The starting design is a helical minibinder of 87 residues that lies against a DUF4440 domain-containing protein from an Omnitrophica bacterium. Its structures and the outcomes of its edits are all computed, with no binding measurement behind them.

Target: MNWKRIIPLGLVVFFLGKFFLTNTGFTEEGRVLQVVDQTAEAVEEKNREKLSAALSEDYSDRTGLDKSGLLDLAQRYFNSRNQIEVIRVSSDVDFPSEDRAIGTIRFQVIGNIGGDLYHGFRDSSALGEKIIYRLQKVGGDWKIVSIDPERGTWR

Starting binder: DLLREQAEFVRRLGVTTKPELRFAVVAFAILNLALEEVDPDDVDEADVEALADEAMAEGARNSGITMDAARPELVRLGLKRLERRRQ

Computed backbone of the complex, before any changes:
């Protein structure tokens, strides 16, 4: 392998190495990702209350939704699908301060109206949708203050 | 179309369970995301095989299972994608 080809593979190893280090609940990145994953689990379970528990009461996003608005949007999605699978493909977490986190998360969402989930509809791109989570730590607990798709709108 | 390629990959693996779906979706996505970041003129077959192995590992970590049949399919898809990008 020549040195010119090591750089592209190095990027892949870097992403994978970071993923290994942040998938536990023992680091602050791990704690943030547990909250992000709670939203994915809530969507799969169609559980409005579980989703609400991850959100700050001060939730406000770029699409103009507050907490109740996001929950209402999620509920409409839940009602339109029989089965939902939400798969975290990749993640990157930055900490601008001790009490603020920014998660750049790639989720693939698979939903169906009926029939077999494995041959069903895709509700995201094949590579996943990049979503920016902003969180704030309050009283030792991370809460989500915004969820913004990188493209600026939900599709 | 990557969506059609993903669906075909899932079908060819004979996915019937949720862990298998998670494995296939993650492995497919990781391979193709990695290939978006490379210069196709700087990547050969051995590099694609290494990327497919990393995709297999990521799929396994996400799903808790491994689908060994996925590896040759990931290599084939990766080589096909590189060839299209070189044109």
């Amino acid at each position: 392998m020549n040195w010119k080809r090591i750089i592209p593979l190095g990027l892949v190893v870097f992403f994978l190495g970071k993923f290994f280090l942040t998938n536990t609940g023992f680091t602050e990145e791990g704690r943030v990702l547990q909250v992000v994953d709670q939203t994915a689990e809530a969507v799969e379970e169609k559980n409005r209350e579980k989703l609400s528990a991850a959100l700050s009461e001060d939730y406000s996003d770029r699409t103009g939704l507050d907490k109740s608005g996001l929950l209402d949007l999620a509920q409409r999605y839940f009602n339109s699908r029989n089965q939902i699978e939400v798969i975290r493909v990749s993640s990157d977490v930055d900490f601008p301060s001790e009490d603020r986190a920014i998660g750049t998360i790639r989720f693939q969402v698979i939903g169906n109206i009926g029939g077999d989930l494995y041959h069903g509809f895709r509700d995201s791109s094949a590579l996943g949708e990049k979503i920016i989570y902003r969180l704030q730590k309050v009283g030792g607990d991370w809460k989500i203050v915004s969820i913004d798709p990188e493209r600026g709108t939900w599709r | 179309d990557l969506l059609r390629e993903q669906a075909e990959f899932v079908r060819r693996l004979g996915v019937t369970t949720k862990p298998e779906l998670r494995f296939a979706v993650v492995a497919f996505a990781i391979l193709n995301l990695a290939l978006e970041e490379v210069d196709p003129d700087d990547v050969d077959e051995a590099d694609v095989e290494a990327l497919a192995d990393e995709a297999m590992a990521e799929g396994a970590r996400n799903s808790g299972i491994t689908m060994d049949a996925a590896r040759p399919e990931l290599v084939r898809l990766g080589l096909k994608r590189l060839e299209r990008r070189r044109q």

Binder helix 2 runs across the target's strands, over Ile87, Val89, Arg106, Gln108 and Ile110. Helix 1 meets the target's Arg122, Ala126 and Leu127, while helix 3 lies along a largely hydrophobic stretch near the target's N-terminus. Each trial edits the working design, the best binder so far.

Trial 1 changes leucine 21 to alanine and glutamate 36 to aspartate, both in helix 2. The result is a large predicted loss. Leu21 sits against the target's Ile110, Leu117 and Tyr118, whereas Glu36 only grazes its Leu127. The variant cannot be placed reliably, so its contacts are unknown. Stripping most of a side chain from a hydrophobic cluster is the likelier cause, though the edits are not tested apart.

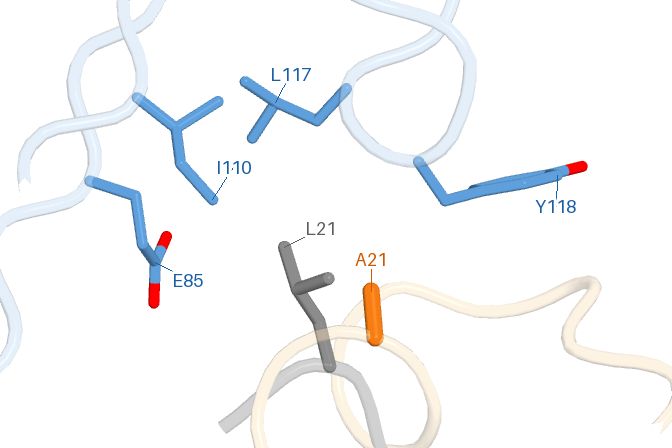
Leucine 21 to alanine near target Ile110, Leu117 and Tyr118, with the old side chain gray, the new one orange and the target's residues blue. Only one of the repeated predictions is pictured each time, with dashes for its possible hydrogen bonds; the text counts only contacts that most of the models share.

Trial 2 takes threonine 17 to leucine and valine 25 to tyrosine, a pair expected to hurt badly. Thr17, in a loop, just brushes the target's Tyr118, while Val25, in helix 2, rests on its Ile87 and Gln108. Again no dependable pose emerges. A phenol ring may be too bulky for the space that valine fills.

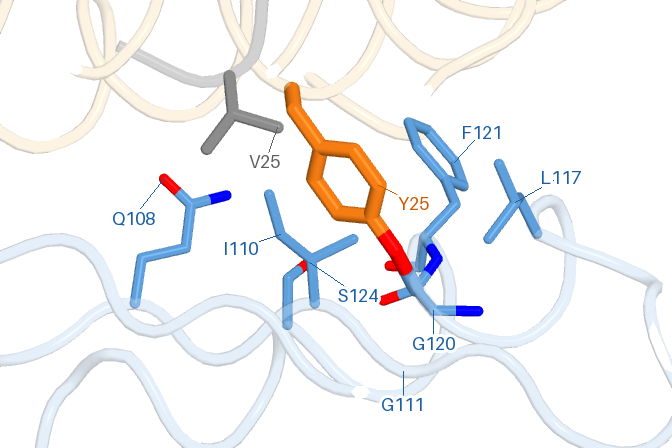
Valine 25 to tyrosine, with target Gln108, Ile110, Leu117 and Phe121.

In trial 3, alanine 60 to glutamate in helix 3 and methionine 67 to leucine in a loop make no real predicted difference. Neither position keeps a steady contact with the target before or after, which probably explains why the added charge goes unnoticed. The starting design remains the working design.

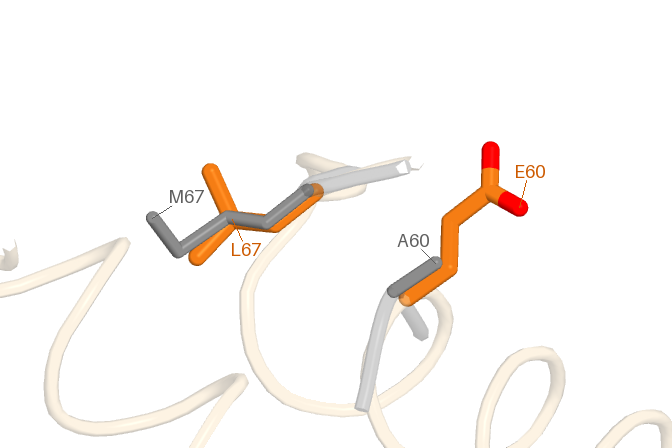
Alanine 60 to glutamate and methionine 67 to leucine, with no target residue close enough to draw.

Trial 4 combines leucine 21 to tryptophan with valine 25 to isoleucine, for a large predicted loss. The variant has no trustworthy pose in which to look for the old packing against the target's Ile87, Ile110 and Leu117. Both edits stay hydrophobic but add volume on neighboring turns of helix 2, suggesting that shape matters here as well as chemistry.

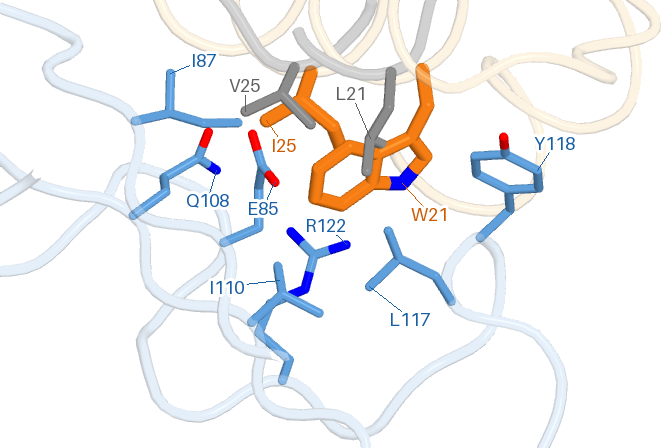
Leucine 21 to tryptophan and valine 25 to isoleucine, with target Ile87, Gln108, Ile110, Leu117 and Tyr118.

Trial 5 changes isoleucine 30 to histidine and alanine 52 to valine. Together they are expected to help. Ile30, in helix 2, hardly reaches the target's Val89, but His30 hydrogen-bonds to that residue's backbone. An exposed strand backbone offers polar groups that a histidine ring can satisfy and a hydrocarbon cannot. Position 52, in helix 3, has no lasting target contact either way, so histidine is the more plausible contributor, although it is not isolated. Both edits enter the working design.

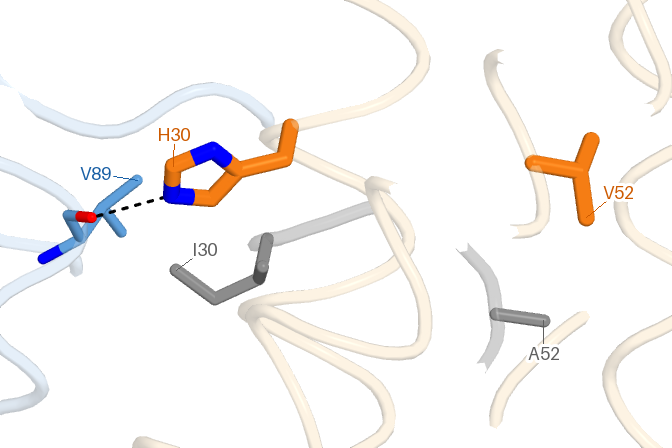
Isoleucine 30 to histidine and alanine 52 to valine, with target Val89.

Trial 6, alanine 7 to tyrosine with arginine 22 to alanine, brings a predicted gain. In helix 1, Ala7 only skims the target's Phe121, whereas Tyr7 packs against its Leu117, Tyr118 and Phe121, a patch well suited to an aromatic ring. In helix 2, Ala22 keeps arginine's contact with the target's Ile87 but gives up the salt bridges to Glu44 and Glu85. The binder's Lys18 now pairs with Glu85. The new packing and the substitute charge pair may together outweigh what is lost. Both edits are carried forward.

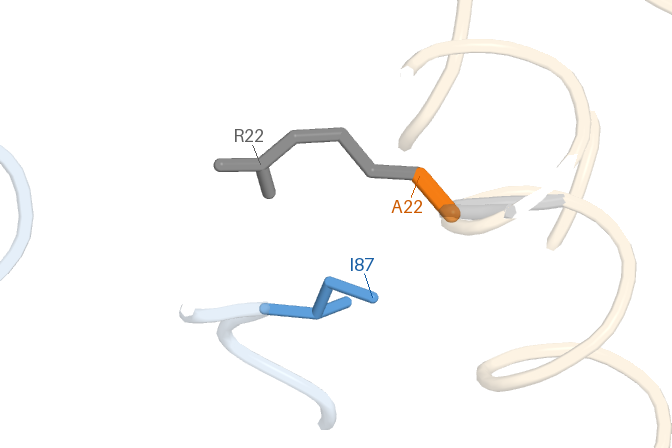
Arginine 22 to alanine beside target Ile87, with the old binder laid onto the new pose.

Trial 7 takes leucine 3 to alanine and arginine 81 to glutamate, and is expected to help. Leu3, in helix 1, packs on the target's Phe121, Arg122 and Ala126, which Ala3 only brushes. Position 81, in helix 4, makes no steady target contact with either charge. Elsewhere the binder's Lys18 gains a hydrogen bond to the backbone of target Val86, and its Leu21 leaves target Ile110. The smaller side chain may let the binder settle differently, but the contacts do not clearly explain the gain. The working design takes both edits.

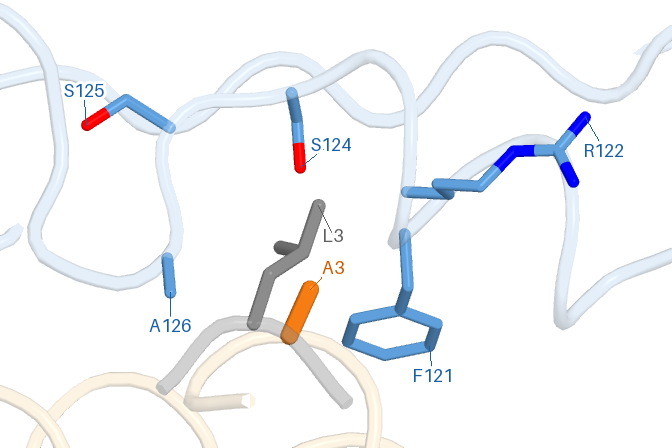
Leucine 3 to alanine, with target Phe121, Arg122 and Ala126.

In trial 8, tyrosine 7 to phenylalanine and asparagine 32 to alanine give a predicted loss. Phe7 covers the same target patch as tyrosine, and Ala32, in helix 2, still meets the target's Leu127. The binder's Lys18 loses its bond to target Val86. Both edits remove polar groups, but with the local contacts preserved the cause is unclear. Tyr7 and Asn32 stay.

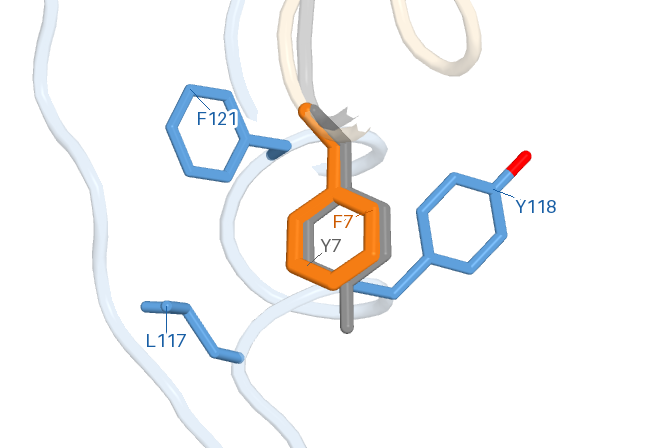
Tyrosine 7 to phenylalanine, with target Leu117, Tyr118 and Phe121.

Trial 9 changes alanine 3 to isoleucine and valine 10 to phenylalanine, both in helix 1. This is expected to hurt. Ile3, despite its size, only grazes the target's Ala126, and Phe10 trades valine's packing on target Phe121 for a faint touch on Ile110. The binder's Gln6 and Tyr7 also lose Phe121, and Lys18 loses its bond to target Val86. Tyr7 picks up the target's His119 and Leu21 regains its Ile110 and Tyr118, apparently without compensating. The added bulk seems to push helix 1 off Phe121, and neither edit is kept.

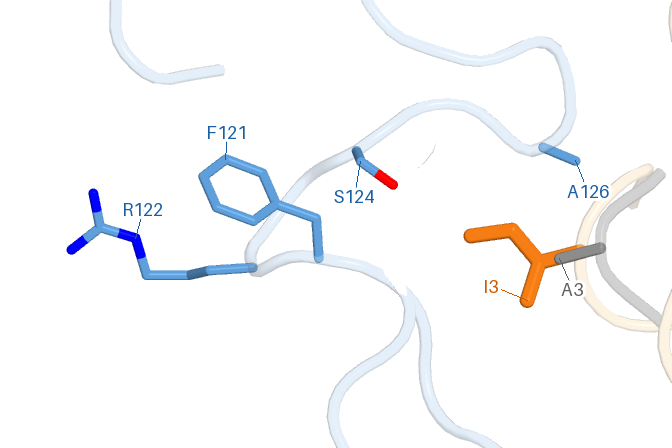
Alanine 3 to isoleucine, with target Phe121, Arg122 and Ala126.

Trial 10 makes the helix 2 edits valine 26 to isoleucine and phenylalanine 28 to tyrosine, leaving predicted binding about level. Val26 lightly touches the target's Ile87, Arg88 and Val89, while Ile26 packs properly on Ile87. Either ring at position 28 rests on the target's Leu127. However, the binder's Asn62, in helix 3, loses its hydrogen bond to the backbone of target Arg88, which may cancel the extra packing. The working design stands.

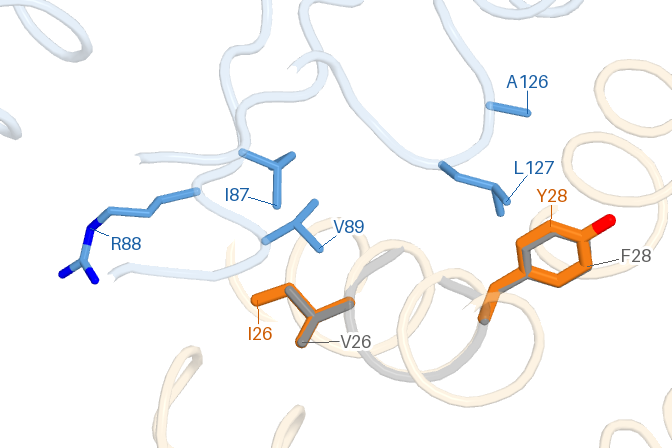
Valine 26 to isoleucine and phenylalanine 28 to tyrosine, with target Ile87, Arg88, Val89 and Leu127.

Trial 11 pairs valine 26 to isoleucine with aspartate 41 to glycine, and is expected neither to help nor to hurt. Loop position 41 has no steady target contact in either form. Ile26 again gains the target's Ile87 as Asn62 loses its bond. The link from binder Lys18 to target Val86 also goes, so its absence alone is a weak explanation for trials 8 and 9. Nothing is carried forward.

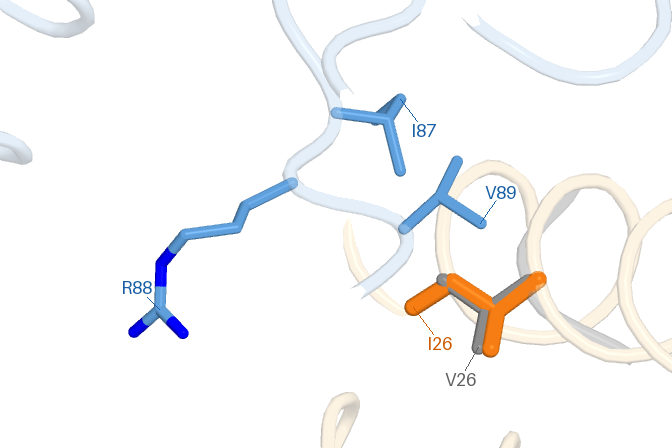
Valine 26 to isoleucine, with target Ile87, Arg88 and Val89.

In trial 12, leucine 2 to tyrosine and leucine 21 to aspartate produce a large predicted loss. Leu2, at the start of helix 1, lies on the target's Ala126 and Leu127, and Leu21 by now lies on its Glu85 and Ile87. The variant finds no reliable placement. Aspartate would remove hydrophobic packing and put a negative charge beside Glu85, though the tyrosine may share the blame.

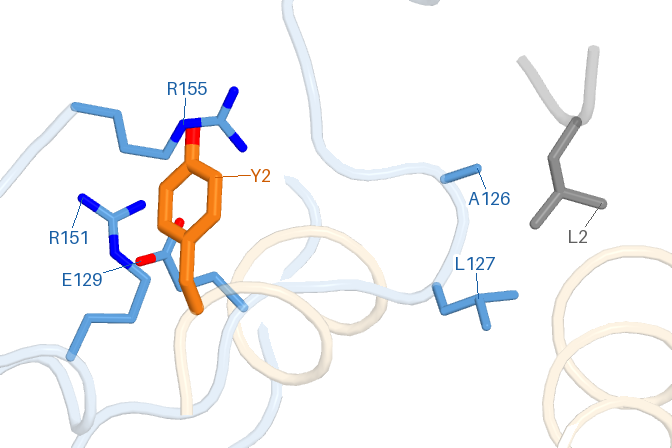
Leucine 2 to tyrosine near target Ala126 and Leu127, with the variant laid onto the earlier design's pose.

Trial 13 changes alanine 29 to valine and leucine 33 to tyrosine in helix 2, and is expected to hurt. Val29 keeps alanine's contacts with the target's Val89 and Leu127. Tyr33 keeps leucine's packing on target Arg106 and Leu127, adding hydrogen bonds to Arg106 and the Leu127 backbone. Yet the binder's Phe28 loses Leu127. The larger side chains may disturb the fit around that leucine, and new hydrogen bonds must repay the cost of displacing water. Both edits are dropped.

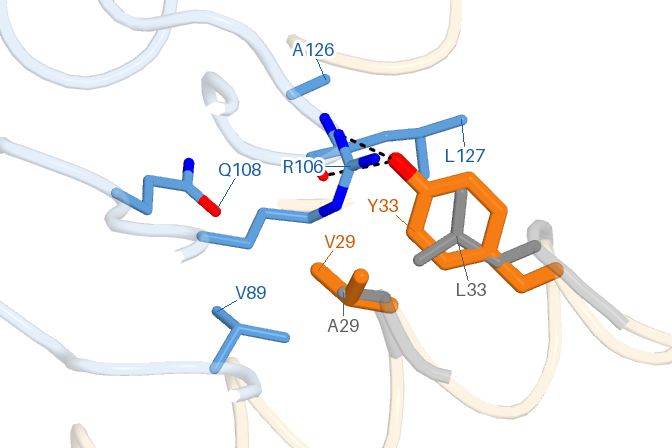
Alanine 29 to valine and leucine 33 to tyrosine, with target Val89, Arg106 and Leu127.

Trial 14, valine 25 to phenylalanine with glutamate 36 to glutamine, is a large predicted loss. Position 36 still only grazes the target's Leu127. Phe25 keeps the target's Ile87 and Gln108 and reaches on to Ile110 and Phe121. Meanwhile the binder's Gln6 loses its hydrogen bond to Gln108, and both Gln6 and Val10 come off Phe121. The ring appears to take space that helix 1 needs, consistent with the losses in the other variants that enlarge position 25.

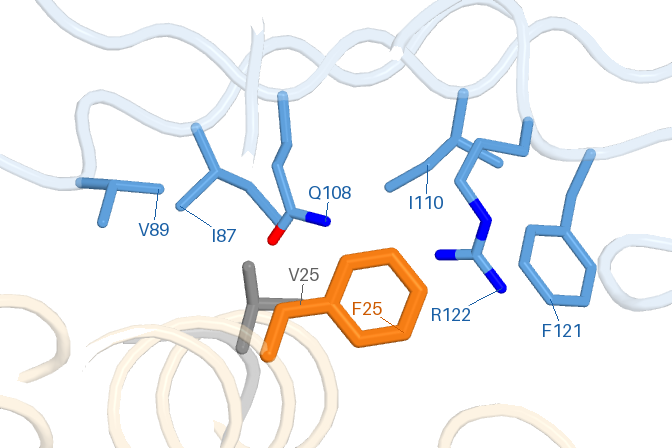
Valine 25 to phenylalanine, with target Ile87, Gln108, Ile110 and Phe121.

Trial 15 combines valine 26 to isoleucine with threonine 66 to proline, and predicted binding is essentially unchanged. Loop position 66 makes no steady target contact before or after. Once more Ile26 packs on the target's Ile87 while the binder's Asn62 releases the backbone of target Arg88. Seen with different partner edits, this exchange probably belongs to the isoleucine. The working design is retained.

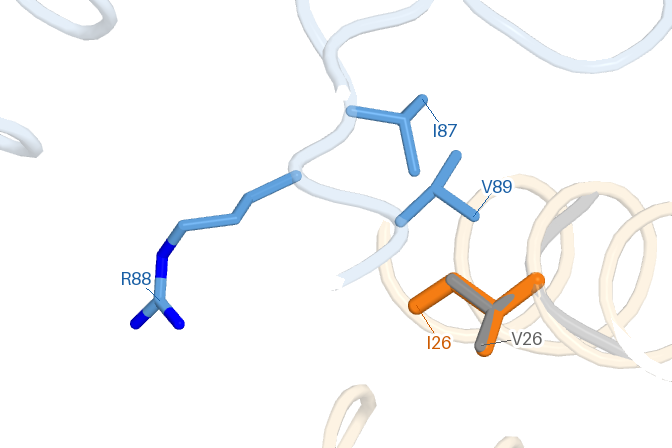
Valine 26 to isoleucine beside target Ile87, Arg88 and Val89, with the old binder laid onto the new pose.

The best design overall is that of trial 7, carrying Ala3, Tyr7, Ala22, His30, Val52 and Glu81. It is a large predicted gain over the start, and its interface is modelled with confidence.

Final binder: DLAREQYEFVRRLGVTTKPELAFAVVAFAHLNLALEEVDPDDVDEADVEALVDEAMAEGARNSGITMDAARPELVRLGLKELERRRQ

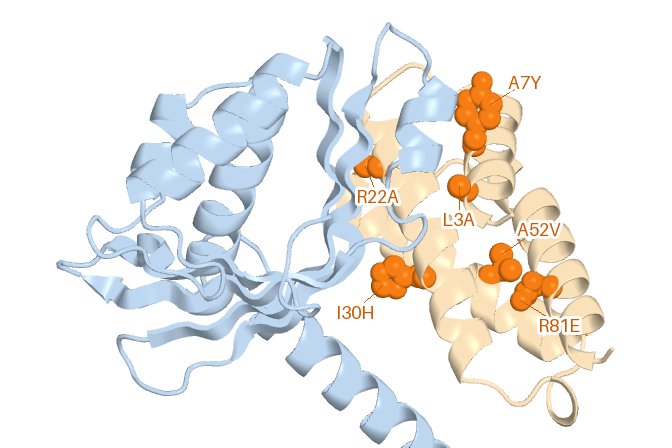
The whole final complex, with the target pale blue, the binder pale orange and the side chains that differ from the start as orange spheres.

Against this target, the predictions favor a close fit by helices 1 and 2. In helix 1, that means a small residue at position 3, tyrosine at 7 on the target's Leu117, Tyr118 and Phe121, valine at 10 on Phe121, and glutamine at 6 bonding to Gln108 and the Ala126 backbone. In helix 2, it means compact aliphatic side chains, Leu21, Ala22 and Val25, over the target's Ile87. The binder's Leu2, Phe28, Ala29, Asn32 and Leu33 gather around the target's Leu127.

The favored design also supplies polar partners along the strand: binder Lys18 for the target's Glu44, Glu85 and Val86 backbone, His30 for the Val89 backbone, and Asn62 for the Arg88 backbone. With the caution that every edit comes paired with another, the predictions argue against shrinking, enlarging or charging Leu21, against enlarging Val25, and against added bulk at positions 3 and 10 or 29 and 33. An extra contact is worth little when it displaces one the binder already makes.